Mutations in a nanobody modeled against an anti-sigma factor antagonist

The target was an anti-sigma factor antagonist from Bacillota: MEFKLESKNTDEFLVLYPMGELDVYNTKKFKEKSIKLYEKDKKDILFDCKELEYLDSTGLGSLIYILKEVEKNDNKIVIENLNPQIMKLFKITKLEDMFEIRG

The starting binder was a nanobody, numbered sequentially like the target: QVQLQESGGGLVQAGGSLRLSCAASGFIVNDSMSGWYRQAPGKEREFVAWILSSGYQKYADSVKGRFTISRDNAKNTVYLQMNSLKPEDTAVYYCARFMVLSDGILSYWGQGTQVTVSS

In silico complex, binder last:
Amino acid sequence: MEFKLESKNTDEFLVLYPMGELDVYNTKKFKEKSIKLYEKDKKDILFDCKELEYLDSTGLGSLIYILKEVEKNDNKIVIENLNPQIMKLFKITKLEDMFEIRG
Amino acid sequence: QVQLQESGGGLVQAGGSLRLSCAASGFIVNDSMSGWYRQAPGKEREFVAWILSSGYQKYADSVKGRFTISRDNAKNTVYLQMNSLKPEDTAVYYCARFMVLSDGILSYWGQGTQVTVSS
Repeated sequence: MEFKLESKNTDEFLVLYPMGELDVYNTKKFKEKSIKLYEKDKKDILFDCKELEYLDSTGLGSLIYILKEVEKNDNKIVIENLNPQIMKLFKITKLEDMFEIRG
Repeated sequence: QVQLQESGGGLVQAGGSLRLSCAASGFIVNDSMSGWYRQAPGKEREFVAWILSSGYQKYADSVKGRFTISRDNAKNTVYLQMNSLKPEDTAVYYCARFMVLSDGILSYWGQGTQVTVSS
């Protein structure tokens, strides 16, 4: 699946929908679009990862980069619907301590 | 096929230093996450540190300020510099590399290297 990023605003969140594979070929565009959308209203971010199929270390780095940017404004990142394989990676690496993970 | 080999373990007095190395060989994936874990006798394997290809790092609270993880991409090697060692740091230290694939996670582990810190 080709990588895509969709977005939606709610009262509480900028909701972002990463779809497909987040890797070295698309992480720059992903970071730039996410930050551009965030800067419009500076709300907490919710990543709905239901359609996220793959995440490598470059993709992880992009999530951490975005987290550092939103934390400058006392915002947080919530992540939902990680597939089981990515969730295991988050647990063994303690990334679940950095992000608010919801099922 | 990735193979990991740790080196640099040994016996050291409390307050001393050791530098662990983890060399990777075989098929090399630049976008992997590299880390160190340790296991003391009778305990579960615990997280020590990891480093991303971007350079971002994370440490267990028990080692912050004393341990430093680094990588040398040219040598495909990851290091753990351990300073101000304490007897409670005694363990077998394992390096690990994690790769997320479209349908799973591959984890690779070294055979481990013993670190013993005498009081």

All structures and binding effects described here were computed, and would need experiments to confirm them.

The first round modeled the binder mutations L52->F/F98->R, which appeared to impair binding severely relative to the starting design. Binder L52 in CDR2 had rested against target L60, and binder F98 in CDR3 against target I92. The variant could not be placed reliably on the target. Added bulk at one nonpolar contact or a charge at the other could have been responsible, and the starting design remained the incumbent.

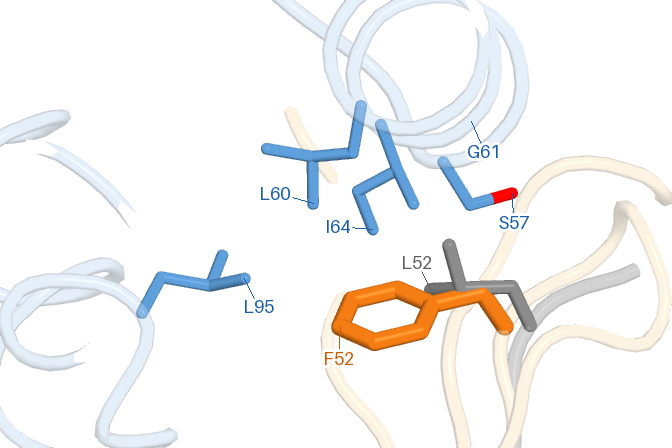
L52->F laid onto the earlier design's pose, with the old side chain in gray, the new in orange, and target S57, L60, G61, I64 and L95 in blue. Only one of the repeated predictions is pictured each time, with dashes for its possible hydrogen bonds; the discussion ignores those that don't recur across predictions.

In round two, the predicted change in binding for K58->T was a decrease. This framework lysine had lain against target K94 and M98. A short, branched threonine probably could not reach as far, although the variant gave no dependable complex in which to check this.

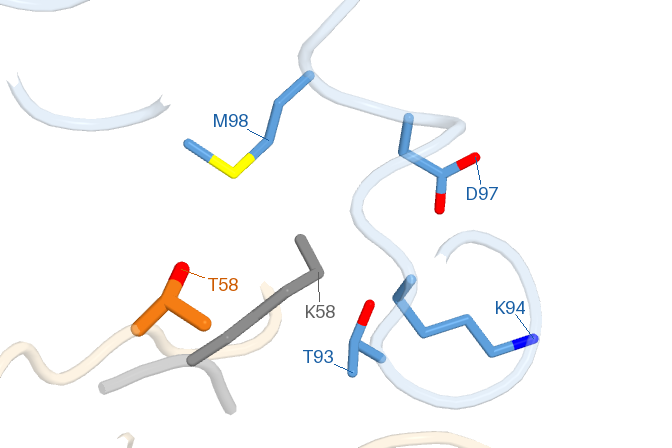
K58->T beside target T93, K94, D97 and M98.

Given D103->S in round three, the model expected essentially unaltered binding. Both aspartate and serine at this CDR3 position only grazed target Q85, suggesting that the charge mattered little. The mutation was not retained.

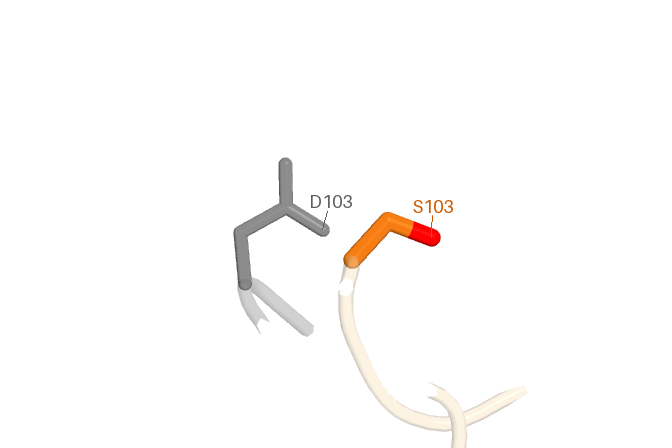
D103->S, with no target residue near enough to be drawn.

Round four modeled S32->K, which appeared to impair binding. The CDR1 serine had made only marginal contact with target S57, and the variant's placement was uncertain. A long, charged side chain may have been hard to accommodate, but the contacts did not establish a cause.

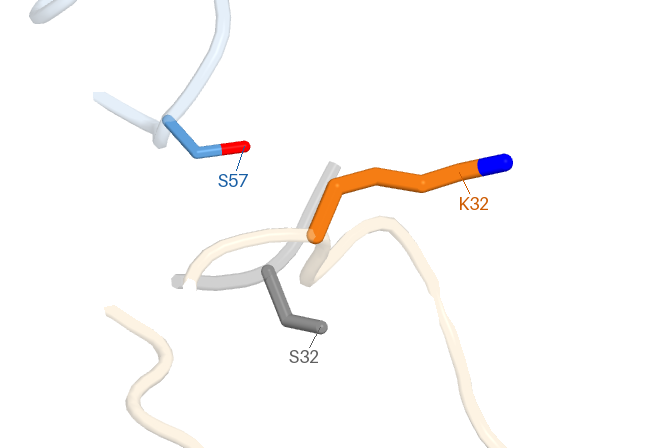
S32->K beside target S57.

For L52->Q/S102->M in round five, the computed effect was a decrease in binding. The first mutation put a polar amide where leucine had met target L60, while the second enlarged a CDR3 serine that had skimmed target Y54. No trustworthy complex emerged. Both substitutions of binder L52 had thus fared poorly, though neither was tested alone.

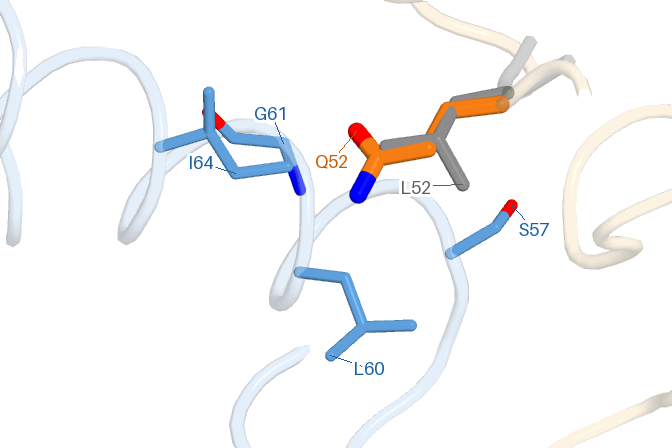
L52->Q laid onto the earlier design's pose, with target S57, L60, G61 and I64.

Given I105->L in round six, the model expected improved binding, and the variant became the incumbent. The CDR3 isoleucine had contacted target Q85, K88 and L89. Leucine kept the latter two, while binder S102 gained a backbone hydrogen bond to target Q85. Moving the side-chain branch outward may have let the loop settle better against this helix without sacrificing nonpolar contact.

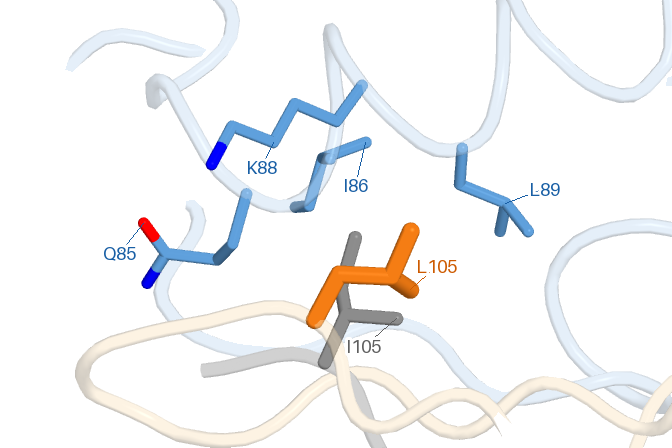
I105->L beside target Q85, I86, K88 and L89.

What was modeled in round seven was S54->I, and it appeared to leave binding much as it was. Isoleucine sat against target G61, which serine had hardly reached, and binder Y56 gained contact with target K68. However, binder D31 lost its packing with target D56, and binder D31 and S53 lost backbone hydrogen bonds to target S57. Gains and losses plausibly canceled, and the incumbent stood.

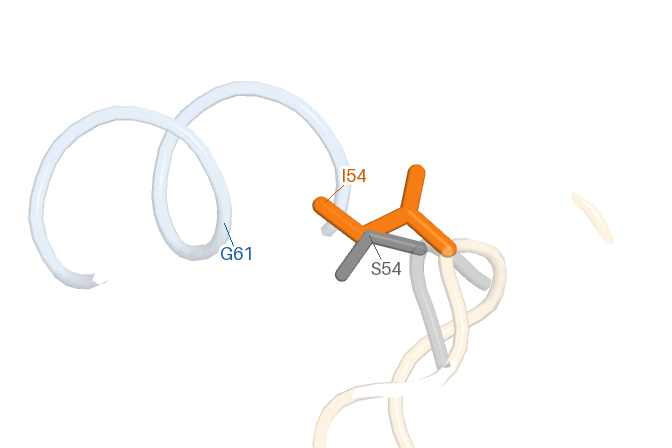
S54->I beside target G61.

The predicted change for Y56->I/G104->A in round eight was a decrease in binding. The CDR2 tyrosine had spanned target G61, I64 and Y65, whereas isoleucine met only G61. Binder position 104 remained at the fringe of target Q85, to which binder D103 gained a backbone hydrogen bond. Reduced coverage of the target helix was a possible cause, although the mutations were not separated.

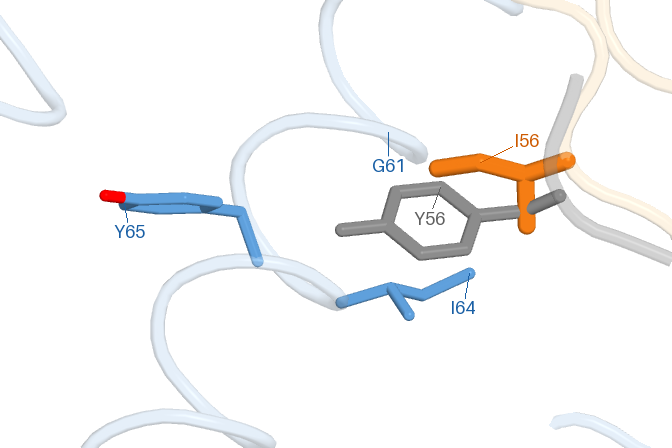
Y56->I beside target G61, I64 and Y65.

Given M33->I/Y56->I in round nine, expected binding was about equal to that of the incumbent, which was kept. In CDR1, binder position 33 exchanged contact with target T93 for target S57 and L89. Binder I56 again lacked the tyrosine's contact with target Y65, but this time held both target G61 and I64. The aromatic ring therefore seemed dispensable in some combinations.

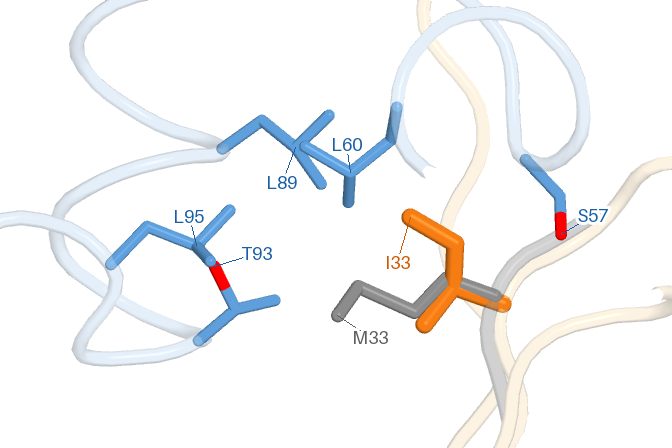
M33->I among target S57, L60, L89, T93 and L95.

Round ten modeled K58->E/V100->F, which appeared to weaken binding. Binder position 58 left target K94, formed a salt bridge with target K68 and touched target M98. In CDR3, valine had met target Q85 and L89, whereas phenylalanine met target D56, S57, L60 and L89. Binder D31 lost its contacts with target D56 and its backbone bond to target S57, and binder K64 came near the like-charged target K68. Crowding and repulsion may have outweighed the salt bridge and other new contacts.

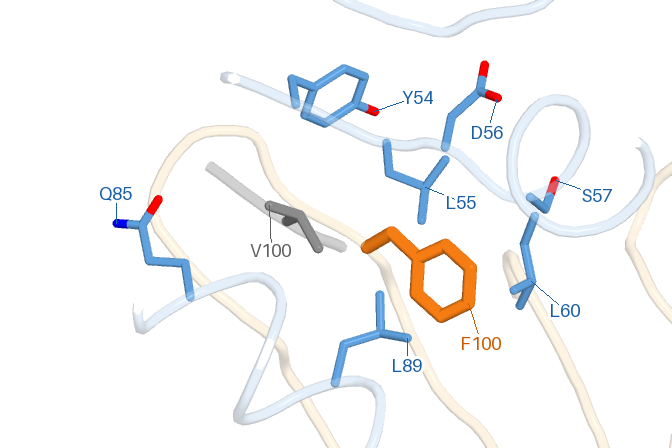
V100->F among target Y54, D56, S57, L60, Q85 and L89.

For S102->D in round eleven, the computed change was a large decrease in binding. Serine had formed a backbone hydrogen bond to target Q85, but aspartate found no stable partner. The binder shifted, its V100 parting from target Q85 and its D31 losing packing with target D56 and a backbone bond to target S57. A carboxylate here probably disturbed how CDR3 sat, with effects reaching CDR1.

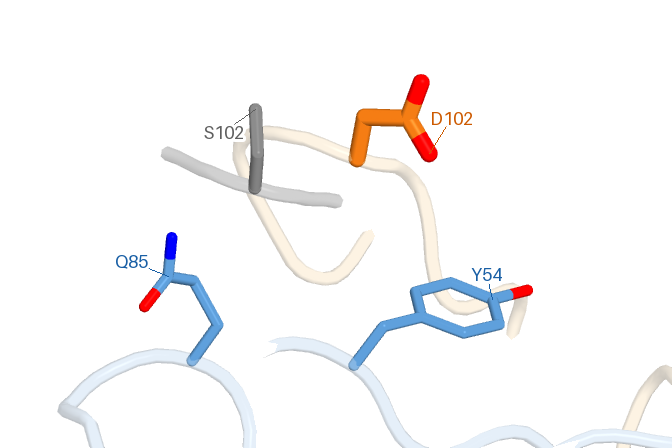
S102->D beside target Y54 and Q85.

Given D31->K/G104->A in round twelve, the model expected stronger binding, and both mutations joined I105->L in the incumbent. Binder D31 had shared a backbone hydrogen bond with target S57, but had also pressed against the like-charged target D56. Lysine only brushed target Y54, D56 and S57, while alanine, like glycine, scarcely met target Q85. Relief of repulsion was a plausible explanation, as no salt bridge appeared, but alanine might also have helped by stiffening CDR3.

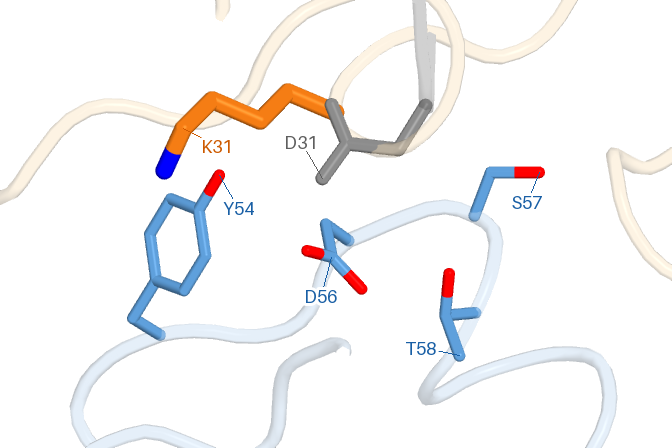
D31->K beside target Y54, D56, S57 and T58.

What was modeled in round thirteen was L101->T, which appeared to enhance binding and was carried into the incumbent. Leucine had been in only slight contact with target Q85, whereas threonine made a backbone hydrogen bond to it. Binder N30 also gained a main-chain hydrogen bond with target T58. Since both bonds involved backbone, the smaller, polar residue may have acted through loop geometry.

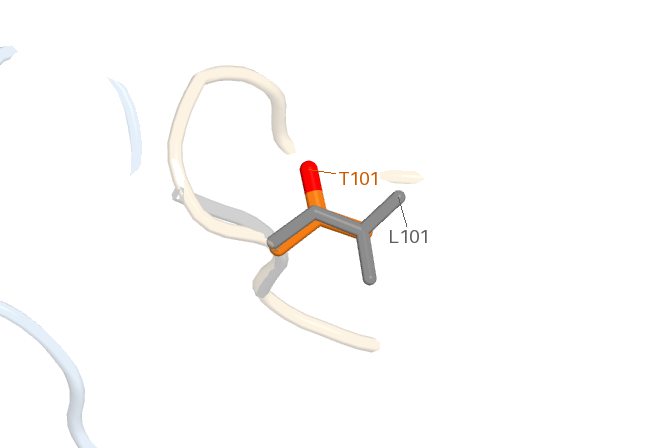
L101->T, with no target residue within drawing distance.

The predicted effect of L105->W in round fourteen was a large decrease in binding. Tryptophan kept leucine's contacts with target K88 and L89 and added target Q85 and I92, while binder V100 reached target I86. Yet binder T101 lost its bond to target Q85, and binder W50 and F98 parted from target M98 and T93, respectively. The bulky indole seemed to gain local contact at the expense of the wider fit.

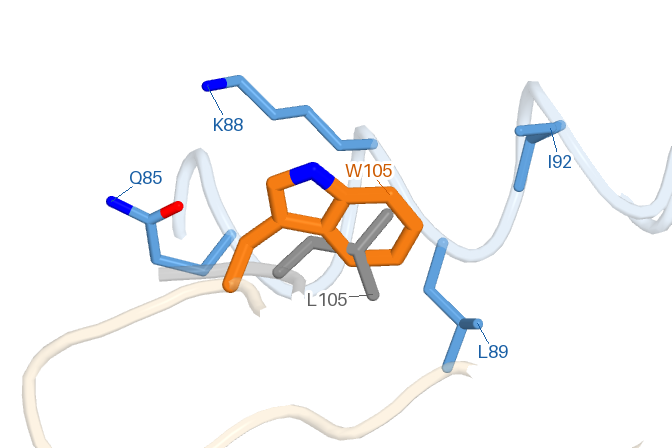
L105->W beside target Q85, K88, L89 and I92.

Given F98->L/V100->F in round fifteen, the model expected greatly diminished binding. Leucine at binder position 98 held target L89 and I92 but not T93, and position 100 moved from target Q85 and L89 to target Y54, L55 and I86. Binder N30 lost its main-chain bonds to target S57 and T58, and binder W50 lost target M98. Redistributing bulk within CDR3 may have unseated the other loops.

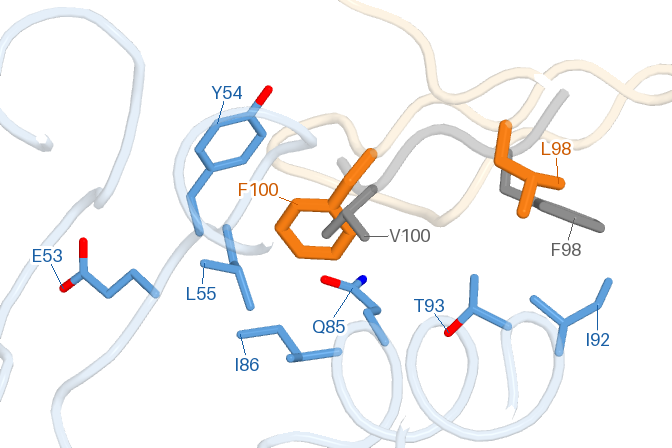
F98->L/V100->F among target Y54, L55, Q85, I86, I92 and T93.

Round sixteen modeled Y56->I/T101->I, which appeared to impair binding sharply. Binder position 56 kept target I64 but lost G61 and Y65, and position 101 traded its bond to target Q85 for a glancing contact with target Y54. The same binder N30 and W50 contacts were lost as in the previous round. New ones, including a main-chain bond between binder K31 and target S57, apparently did not compensate, and neither mutation could be blamed alone.

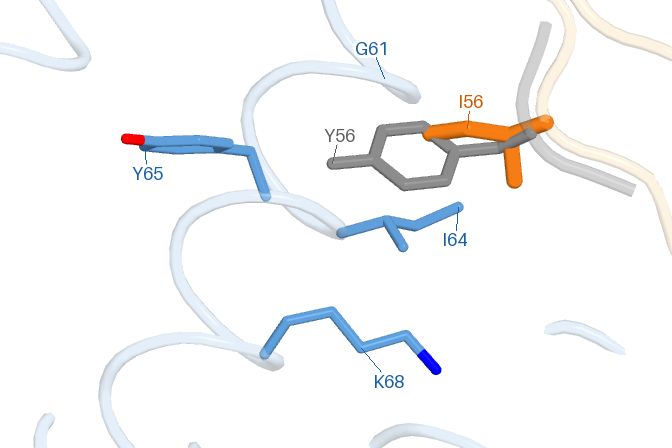
Y56->I beside target G61, I64, Y65 and K68.

For F98->L/D103->S in round seventeen, the computed change was a large decrease in binding. Leucine again held target L89 and I92 without reaching T93, and the same binder N30 and W50 contacts disappeared. Binder position 103 still only grazed target Q85. Because D103->S alone had been neutral, loss of the aromatic ring was the likelier cause, although that comparison came from the starting design.

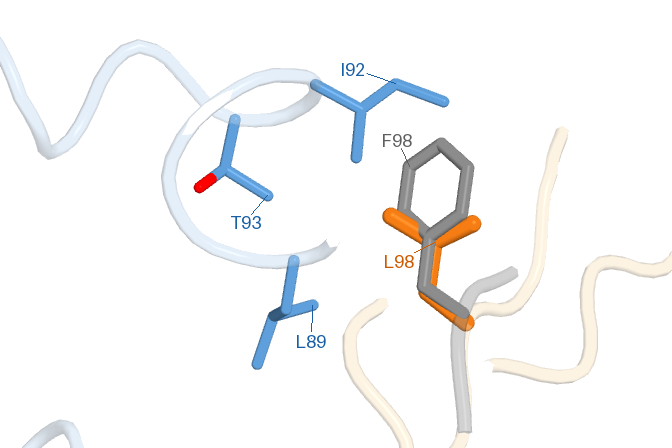
F98->L beside target L89, I92 and T93.

Given M33->Y/L105->R in round eighteen, the model expected much weaker binding. Binder M33 had nestled among target L60, L89 and T93, and binder L105 against target K88 and L89. No reliable arrangement was found for the variant. A rigid ring may not have fitted where flexible methionine did, or arginine may have been repelled by target K88.

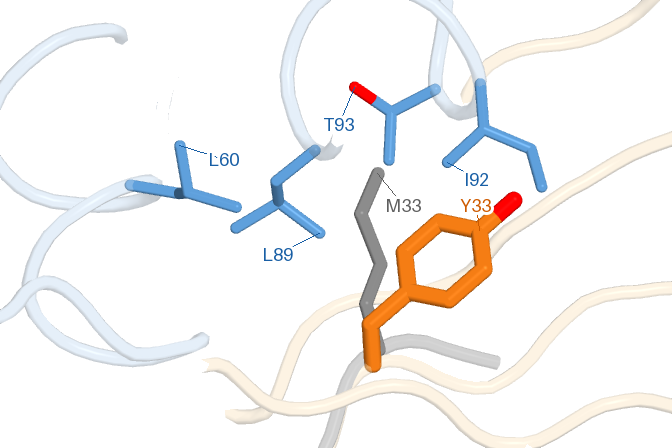
M33->Y among target L60, L89, I92 and T93.

The best design overall was the incumbent from round thirteen, which carried D31->K/L101->T/G104->A/I105->L and was predicted to bind far better than the start: QVQLQESGGGLVQAGGSLRLSCAASGFIVNKSMSGWYRQAPGKEREFVAWILSSGYQKYADSVKGRFTISRDNAKNTVYLQMNSLKPEDTAVYYCARFMVTSDALLSYWGQGTQVTVSS

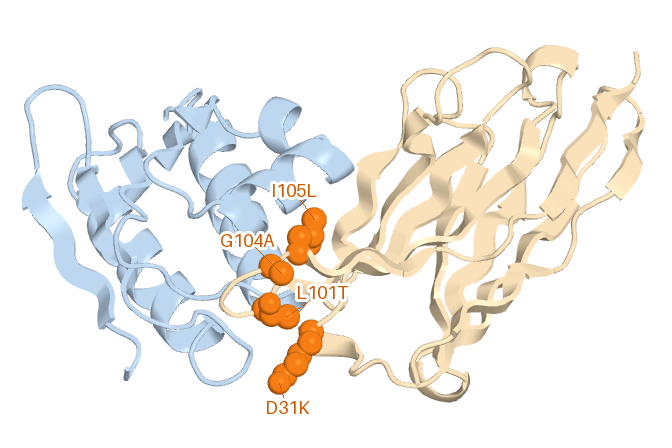
The final complex, with the target in pale blue, the binder in pale orange, and side chains differing from the start as orange spheres.

Taken together, the predictions favored a binder that covered the target's nonpolar helical surface with closely fitted side chains. In the confidently modeled final complex, binder M33, F98, V100 and L105 gathered around target L89, with F98 also covering target I92 and T93. The preferred residues were phenylalanine at binder position 98, compact valine at 100, and leucine rather than isoleucine or tryptophan at 105. Binder L52 and Y56 covered the helix from target L60 to Y65, although isoleucines at binder positions 33 and 56 were tolerated together. Binder W50 met target I64, T93, L95 and M98, and framework Y37, F47 and W109 met target I92 or K94, but none of these four was varied. A long lysine was favored at binder position 58.

Around this core, the predictions favored backbone hydrogen bonds from binder N30 to target S57 and T58, from binder S53 to target S57, and from the small, polar binder T101 and S102 to target Q85. They also favored lysine over aspartate at binder position 31, near target D56, when paired with alanine at binder position 104. They argued against aspartate at binder position 102, lysine at 32 and, less certainly, arginine at 98 or 105, and against extra CDR3 bulk that gained contacts locally while costing them elsewhere.